Reshaping a minibinder for the UPF0342 protein FN960_15080

The target is FN960_15080, a UPF0342 family protein from Bacillaceae. The site is mostly helical, with a short loop and an acidic tail, and its hydrophobic side chains lie among many glutamines and glutamates.

The target sequence, which may be one domain of the protein: MAQLQEKAQELKEALATSEEFKSLQSLHQQIEEDDIAKKMLDNFRQLQLELQQKQMQGVQISEEEAQKAQQQFELVQQHDLISQLMEAEQKLSVIIGDINKIITEPLEEIYGNPDQEQN

The starting minibinder, 92 residues long: SPNLSPEEEKELERKLKKAAKVIRETLAKYMAMPPEETEKIAKTFVRLYKNEGKSIFEAFQEIAKKYAYPGPLFQFIIFLIWVFIIIIFKRN

Backbone model:
């Protein structure tokens, strides 16, 4: 128990000091200081919440609404800071996925990989 | 499943193939995700929906948990996939 927590803390510290994590932090700070980028992300987040609320209320999302949401996302990701943020998130996602793969490997050897279903 | 007519099973398989394609292509396009990983996610969705009886929403909640990186852009990509799949199962 204590050894596992100690190693997890070391992993957290290694991640928090990595260049990939620092790049993500820097980009978030730059976006907070860029009123245009911040507004674009806020507007996009609001669209996402609106559509999710419609779905929970039983109001159908039309194909036109879905296409408009995709078009708005493509416009937002073309912004220079936002595209850099997306690239940084993709890099960090790979790292976290690799870490997860490493730490779950012993369980996969016992129970099989849940993502590789055997039915 | 044994409870579906041949016509219903064919229609379900068609919808599942479309859903799997949407998952693979959207993740590859916006996440630059390799084909092996996009295929694993697509197979997970099919198993959760077809074999475990999860709703589309429940299946995507479980998929999102496996990608425990809470970035807002990643969450939106998962949301887009969810919306496209709802549309596939609604009409096509």
């Amino acid at each position: 128990m204590a050894q596992l927590q100690e190693k997890a803390q070391e992993l957290k510290e290694a991640l928090a000091t990595s260049e990939e994590f620092k790049s993500l932090q820097s980009l978030h700070q730059q976006i907070e200081e860029d009123d245009i980028a911040k507004k674009m992300l806020d507007n996009f987040r609001q669209l996402q919440l609106e559509l999710q609320q419609k779905q929970m209320q039983g109001v159908q999302i039309s194909e036109e609404e879905a296409q408009k949401a995709q078009q708005q996302f493509e416009l937002v990701q073309q912004h220079d800071l936002i595209s850099q943020l997306m690239e940084a998130e993709q890099k960090l996602s790979v790292i976290i996925g690799d870490i997860n793969k490493i730490i779950t490997e012993p369980l996969e050897e016992i129970y099989g990989n849940p993502d590789q279903e055997q039915n | 499943s044994p409870n579906l007519s041949p016509e219903e099973e064919k229609e379900l398989e068609r919808k599942l193939k479309k859903a799997a394609k949407v998952i693979r292509e959207t993740l590859a396009k916006y996440m630059a995700m390799p084909p092996e990983e996009t295929e694993k996610i697509a197979k997970t969705f099919v198993r959760l929906y077809k074999n475990e009886g999860k709703s589309i929403f429940e299946a995507f909640q479980e998929i999102a948990k496996k990608y425990a990186y809470p970035g807002p852009l990643f969450q939106f990509i998962i949301f887009l996939i969810w919306v496209f799949i709802i549309i596939i199962f609604k009409r096509n």

The binder meets the target mainly through its fourth helix, with further contacts from the other three and from a loop. All structures and outcomes here come from computation, and none has been measured. Each mutant is built on and compared with the best design so far, called the incumbent, and every substitution is in the binder.

1. Binding is evaluated for p.Tyr69Ala with p.Gly71Asn, and the pair is predicted to hurt it. Both positions lie in the loop before the fourth helix, where Tyr69 rests against the target's Leu24, Leu92 and Ile96 and Gly71 just grazes its Glu89. The mutant cannot be placed on the target with confidence. Losing the aromatic ring could be responsible, as could losing glycine's backbone freedom, and the incumbent stays.

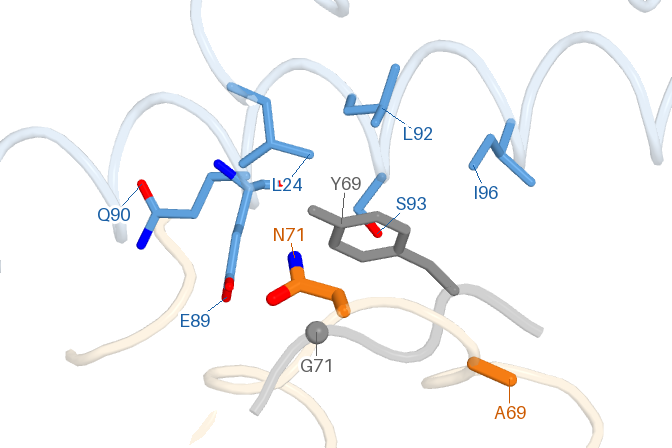
The substitutions p.Tyr69Ala and p.Gly71Asn are laid onto the earlier pose near target Leu24, Glu89, Leu92 and Ile96, with old side chains in gray, new ones in orange and target residues in blue. Dashes in these pictures mark polar contacts in a single prediction; the description keeps to bonds found in a majority of the models.

2. The next mutant combines p.Phe76Asn and p.Ile87Asn. Predicted affinity worsens. In the incumbent's fourth helix, Phe76 sits against the target's Phe44, Gln48 and Phe73, while Ile87 touches its Glu63. Asparagine is small, polar and a poor helix former, so either change might weaken the packing or the helix itself. No reliable pose emerges, and both are dropped.

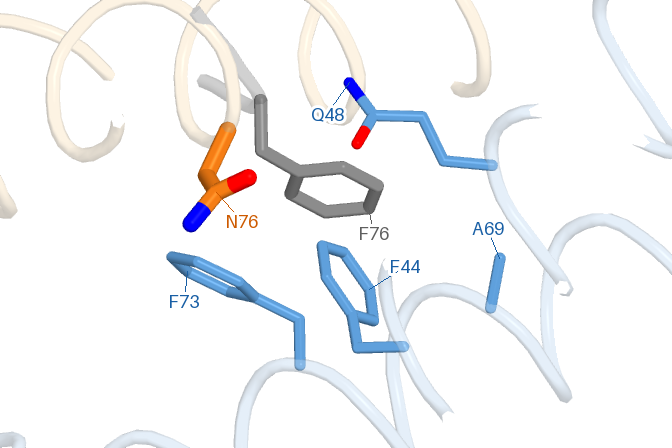
A close-up shows p.Phe76Asn with target Phe44, Gln48, Ala69 and Phe73.

3. Applied together, p.Tyr30Val and p.Phe76Leu are predicted to be highly detrimental to binding. Tyr30, in the first helix, hydrogen-bonds to the target's Gln70 and Glu74 and lies against its Phe73 and Gln77. Valine has neither that reach nor a hydroxyl, and leucine removes the ring at position 76. The mutant's placement is uncertain, so its contacts are unknown, and neither substitution can be blamed alone.

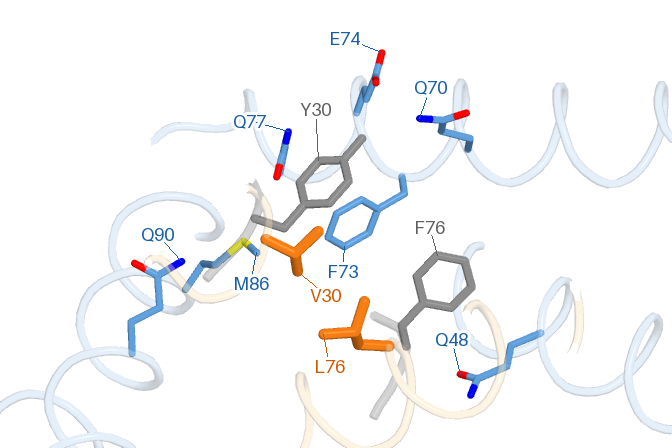
Here p.Tyr30Val and p.Phe76Leu are overlaid on the earlier pose, beside target Gln48, Gln70, Phe73, Glu74 and Gln77.

4. Evaluated alone, p.Phe76Arg is predicted to help binding. Like the phenylalanine, the arginine lies against the target's Phe44, but it also forms a salt bridge with target Glu89. It probably suits this spot because its hydrocarbon stem can cover an aromatic ring while its charged tip reaches the acid. The binder shifts too: Lys29 and Ala32 engage target Gln90 and Phe57 meets target Gln55, while Tyr30 gives up its hydrogen bond to target Glu74. This mutant becomes the incumbent.

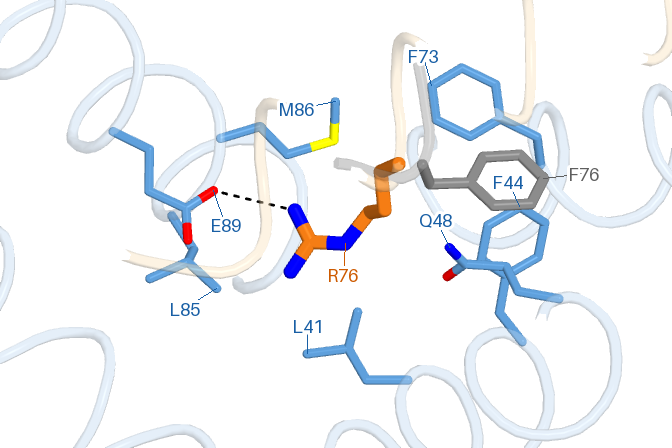
The substitution p.Phe76Arg is shown among target Phe44, Gln48, Phe73 and Glu89.

5. With p.Val83Tyr, predicted affinity falls sharply. Val83, in the fourth helix, fits against the target's Ala66 and Ala69, whereas the tyrosine mutant has no dependable pose. Alanines let a neighboring helix come very close, so there is probably no room for a large ring. Valine stays.

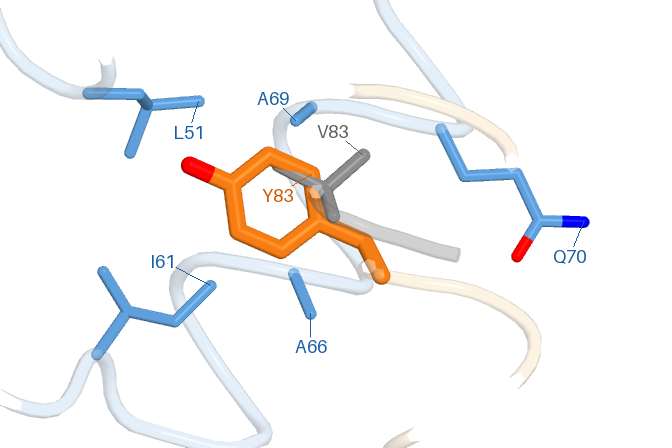
A close-up shows p.Val83Tyr with target Leu51, Ile61, Ala66 and Ala69.

6. Applied to this binder, p.Ala32Gly and p.Tyr69Arg together are predicted to benefit binding. Both lie in loops. Ala32 rests on the target's Gln90, which glycine only brushes, and the backbone hydrogen bond between binder Tyr30 and that glutamine disappears. Tyr69, which in the current pose leans on target Ser93, gives way to an arginine that hydrogen-bonds to it. This mutant alone cannot separate the two effects, and both substitutions are carried forward.

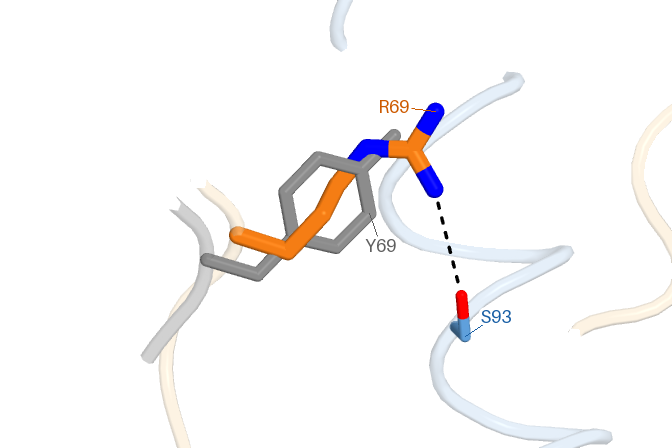
The substitution p.Tyr69Arg appears beside target Ser93.

7. Binding is evaluated for p.Phe79Ile with p.Lys90Gln, which are predicted to hurt it badly. Both are in the fourth helix. Phe79 spans the target's Phe44, Gln48, Leu51, Gln52 and Ala69, while isoleucine reaches only its Leu51, Gln52 and Gln55. Lys90 lies along target Ser62 and Glu63, and its replacement hydrogen-bonds to the backbone of that glutamate. The binder also moves, taking Arg76 off target Phe44 and Phe73 and close to the like charge of target Arg45. Poorer packing and repulsion could explain the loss, though it belongs to the pair, and neither is kept.

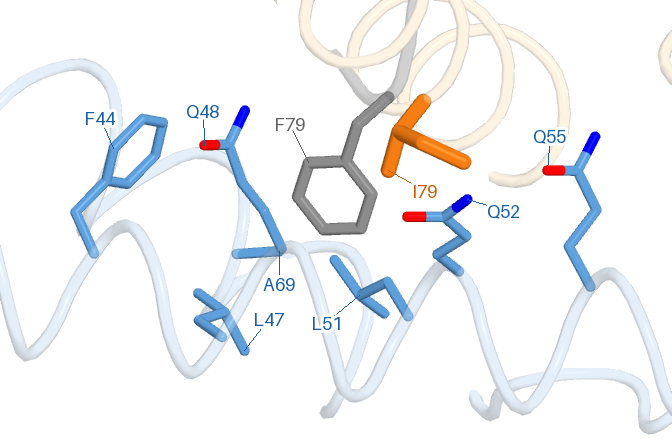
A close-up shows p.Phe79Ile with target Phe44, Gln48, Leu51, Gln52 and Gln55.

8. Next is p.Leu73Gly. Predicted affinity is roughly maintained. Leu73, early in the fourth helix, contacts the target's Glu89 and Gln90, while glycine scarcely reaches the glutamate. Binder Lys29 also loses its backbone hydrogen bond to target Gln90. The contacts do not explain why these losses cost so little, and with nothing gained, the incumbent keeps its leucine.

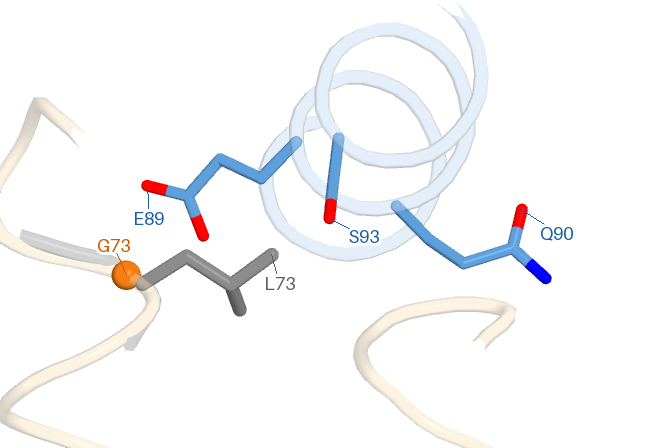
The substitution p.Leu73Gly is drawn with target Glu89, Gln90 and Ser93.

9. Applied to the incumbent, p.Gly32Ala is predicted to be beneficial. The restored methyl group settles against the target's Gln90, and binder Tyr30 regains its backbone hydrogen bond to the same residue. Alanine may both fill a small space and steady the loop. This mutant takes over, and since it differs from mutant 4 only by Arg69, the gain in mutant 6 can now be traced to that arginine.

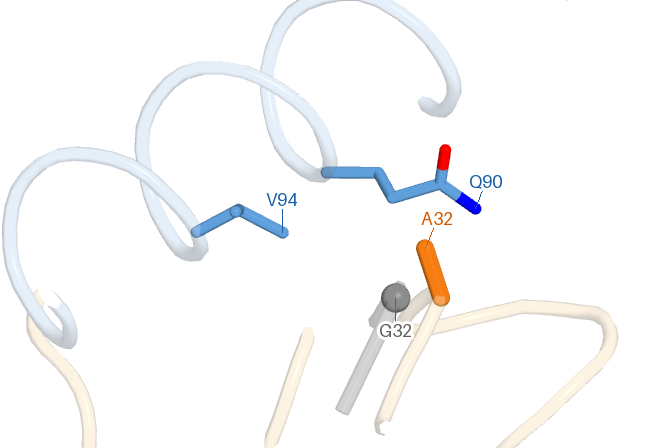
A close-up shows p.Gly32Ala beside target Gln90 and Val94.

10. When p.Leu73Tyr is evaluated, it hurts modelled binding severely. Leucine now touches the target's Met86, Glu89 and Gln90, and tyrosine touches the same residues. The differences are nearby: binder Tyr30 loses target Met86 as Arg76 picks it up, and binder Ile77 loses target Phe73. The larger ring may disturb its neighbors' packing, although these changes look modest for such a drop. Leucine is retained.

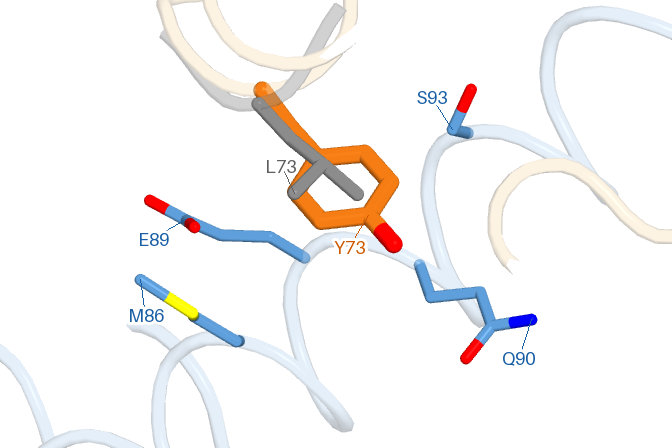
The substitution p.Leu73Tyr is shown with target Met86, Glu89, Gln90 and Ser93.

11. The next substitution is p.Ala32Gln. Predicted affinity worsens. Glutamine keeps alanine's contact with the target's Gln90 and adds a hydrogen bond to it, so the contacts alone do not account for the result. Perhaps ordering a long polar side chain and stripping away its water costs more than the bond returns. Alanine stays, ahead of both a smaller and a larger replacement.

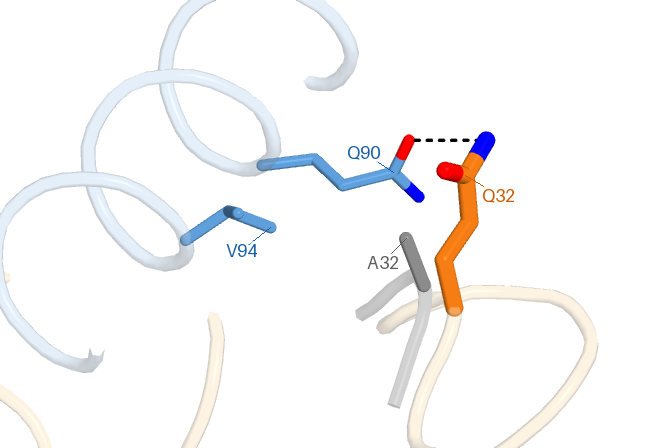
A close-up shows p.Ala32Gln with target Gln90 and Val94.

12. In this binder, p.Lys40Ile is predicted to be neutral for binding. Lys40, in the second helix, forms a salt bridge with the target's Asp115, which isoleucine hardly touches. That aspartate lies in the target's tail, where a charge pair is likely to be mobile, exposed to water and worth little. The incumbent is unchanged.

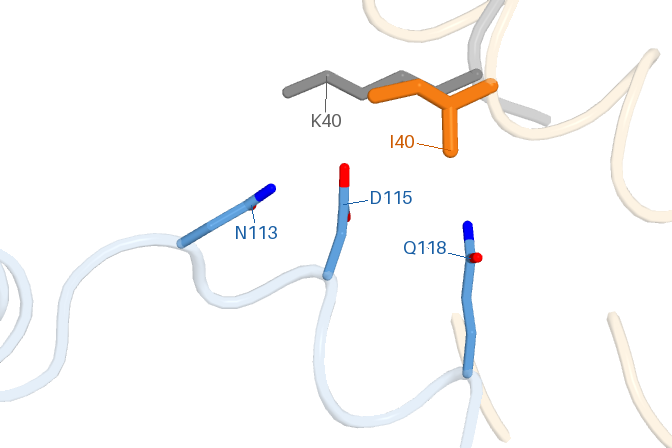
The substitution p.Lys40Ile appears near target Asn113, Asp115 and Gln118.

13. Binding is evaluated for p.Lys65Ala, which is predicted neither to help nor to hurt. At this third-helix position, neither lysine nor alanine makes lasting contact with the target. Binder Arg69 does lose its hydrogen bond to target Ser93, which suggests that this bond is not the whole of the arginine's advantage. The substitution is not adopted.

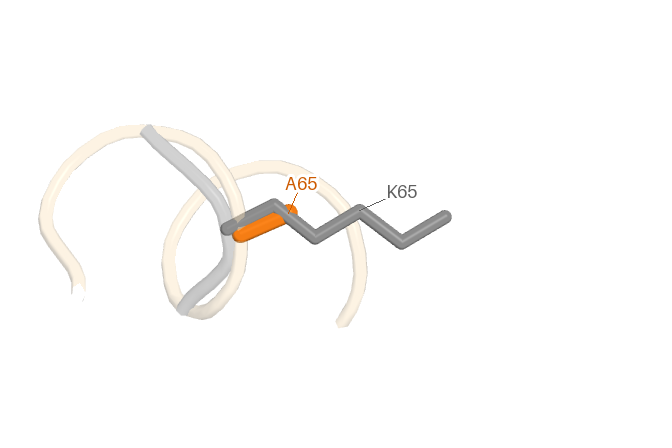
A close-up shows p.Lys65Ala, with no target residue near enough to draw.

14. With p.Trp82Phe, predicted affinity declines. Trp82 extends from the fourth helix across the target's Leu51, Gln52, Gln55 and Ile61. Of these, phenylalanine keeps only Gln55 and Ile61, and binder Ile86 also comes away from target Ile61 and Ala66. The broad double ring seems to matter beyond simply being aromatic, and tryptophan stays.

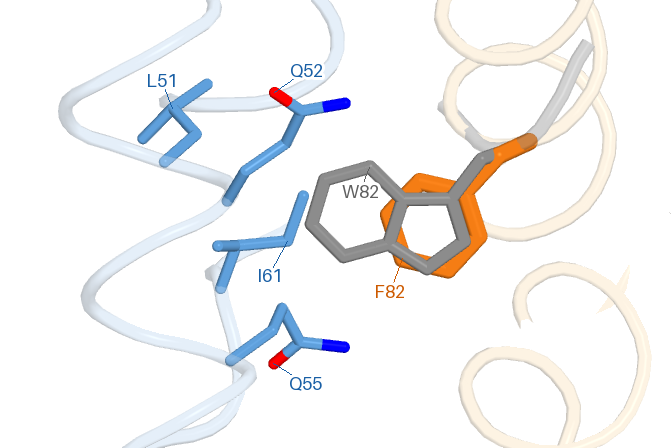
The substitution p.Trp82Phe is drawn with target Leu51, Gln52, Gln55 and Ile61.

15. Applied again, now to the incumbent carrying Ala32, p.Leu73Gly is predicted to be strongly detrimental to binding. Leucine's packing against the target's Met86, Glu89 and Gln90 dwindles to a faint touch on the glutamate. Binder Lys29 and Arg69 lose their hydrogen bonds to target Gln90 and Ser93, and Tyr30 leaves target Met86. The same substitution is about neutral in mutant 8, whose parent has Gly32 and lacks leucine's contact with Met86. Ala32 plausibly organizes a tighter patch that depends more on Leu73, which is kept.

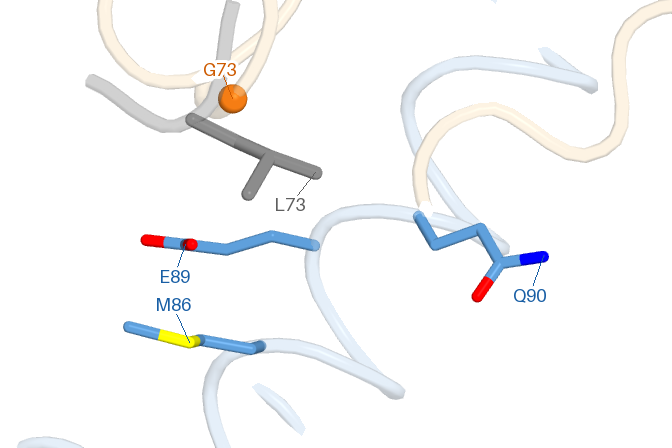
A close-up shows p.Leu73Gly with target Met86, Glu89 and Gln90.

16. On evaluation, p.Thr44Phe neither helps nor hurts predicted binding. This second-helix position has no consistent contact with the target as threonine or as phenylalanine, so the added ring presumably has nothing to settle against. Elsewhere, binder Ile87 and Arg91 gain contacts with target Gln70 and Glu63, to no clear effect. Threonine remains.

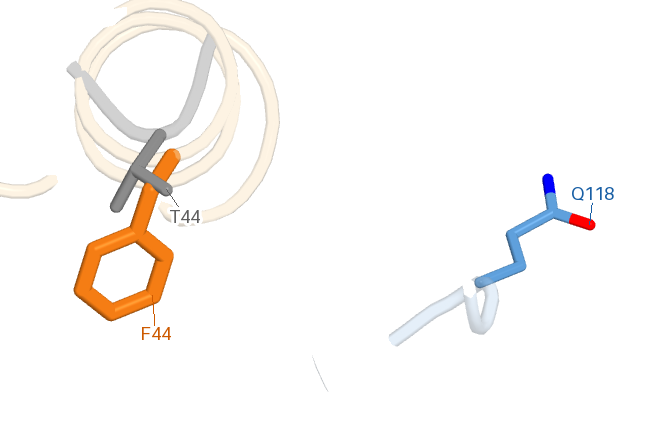
The substitution p.Thr44Phe appears near target Gln118.

17. Next is p.Phe84Lys. Predicted affinity improves. At this fourth-helix position, both side chains lie against the target's Gln70, so the contacts offer no direct explanation. Lysine may better suit a polar edge of the interface, keeping its stem on the glutamine and its charge in water. The mutant becomes the incumbent.

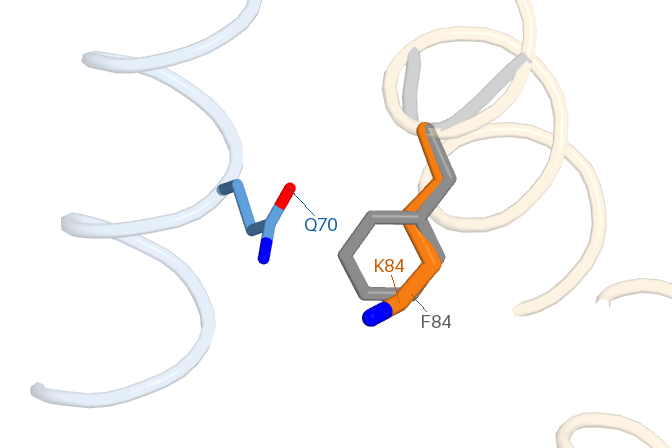
A close-up shows p.Phe84Lys beside target Gln70.

Mutant 17 is the best design overall. It differs from the start by p.Tyr69Arg, p.Phe76Arg and p.Phe84Lys, ranks far above it in predicted binding, and has a confidently modelled interface.

Its sequence: SPNLSPEEEKELERKLKKAAKVIRETLAKYMAMPPEETEKIAKTFVRLYKNEGKSIFEAFQEIAKKYARPGPLFQRIIFLIWVKIIIIFKRN

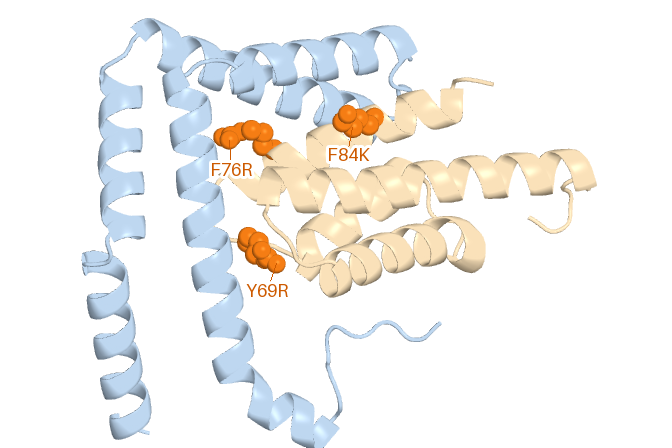
The whole final complex is shown with the target in pale blue, the binder in pale orange and the side chains that differ from the start as orange spheres.

Against this target, the predictions favor a binder whose fourth helix carries the interface, with side chains sized to the surface opposite. Arginine at 76 covers the target's Phe44 and Phe73 while pairing with its Glu89. Tryptophan at 82 spans the stretch from target Leu51 to Ile61, and a compact valine at 83 fits over target Ala66 and Ala69. Phenylalanine at 79 also looks worth keeping, as does Tyr30 in the first helix, although each is changed only as part of a pair.

Around the target's Met86 and Gln90, the predictions favor leucine at 73 together with alanine at 32. They also prefer long, basic side chains to the starting aromatics at two positions with polar partners: arginine at 69, facing target Ser93, and lysine at 84, facing target Gln70.

They disfavor tyrosine at 73 or 83, a smaller ring at 82, and glycine or glutamine at 32, while the substitutions tried at 40, 44 and 65 make little difference. Glycine at 73 is tolerated alongside Gly32 but very costly alongside Ala32, so a substitution that looks harmless deserves another check whenever the surrounding interface changes.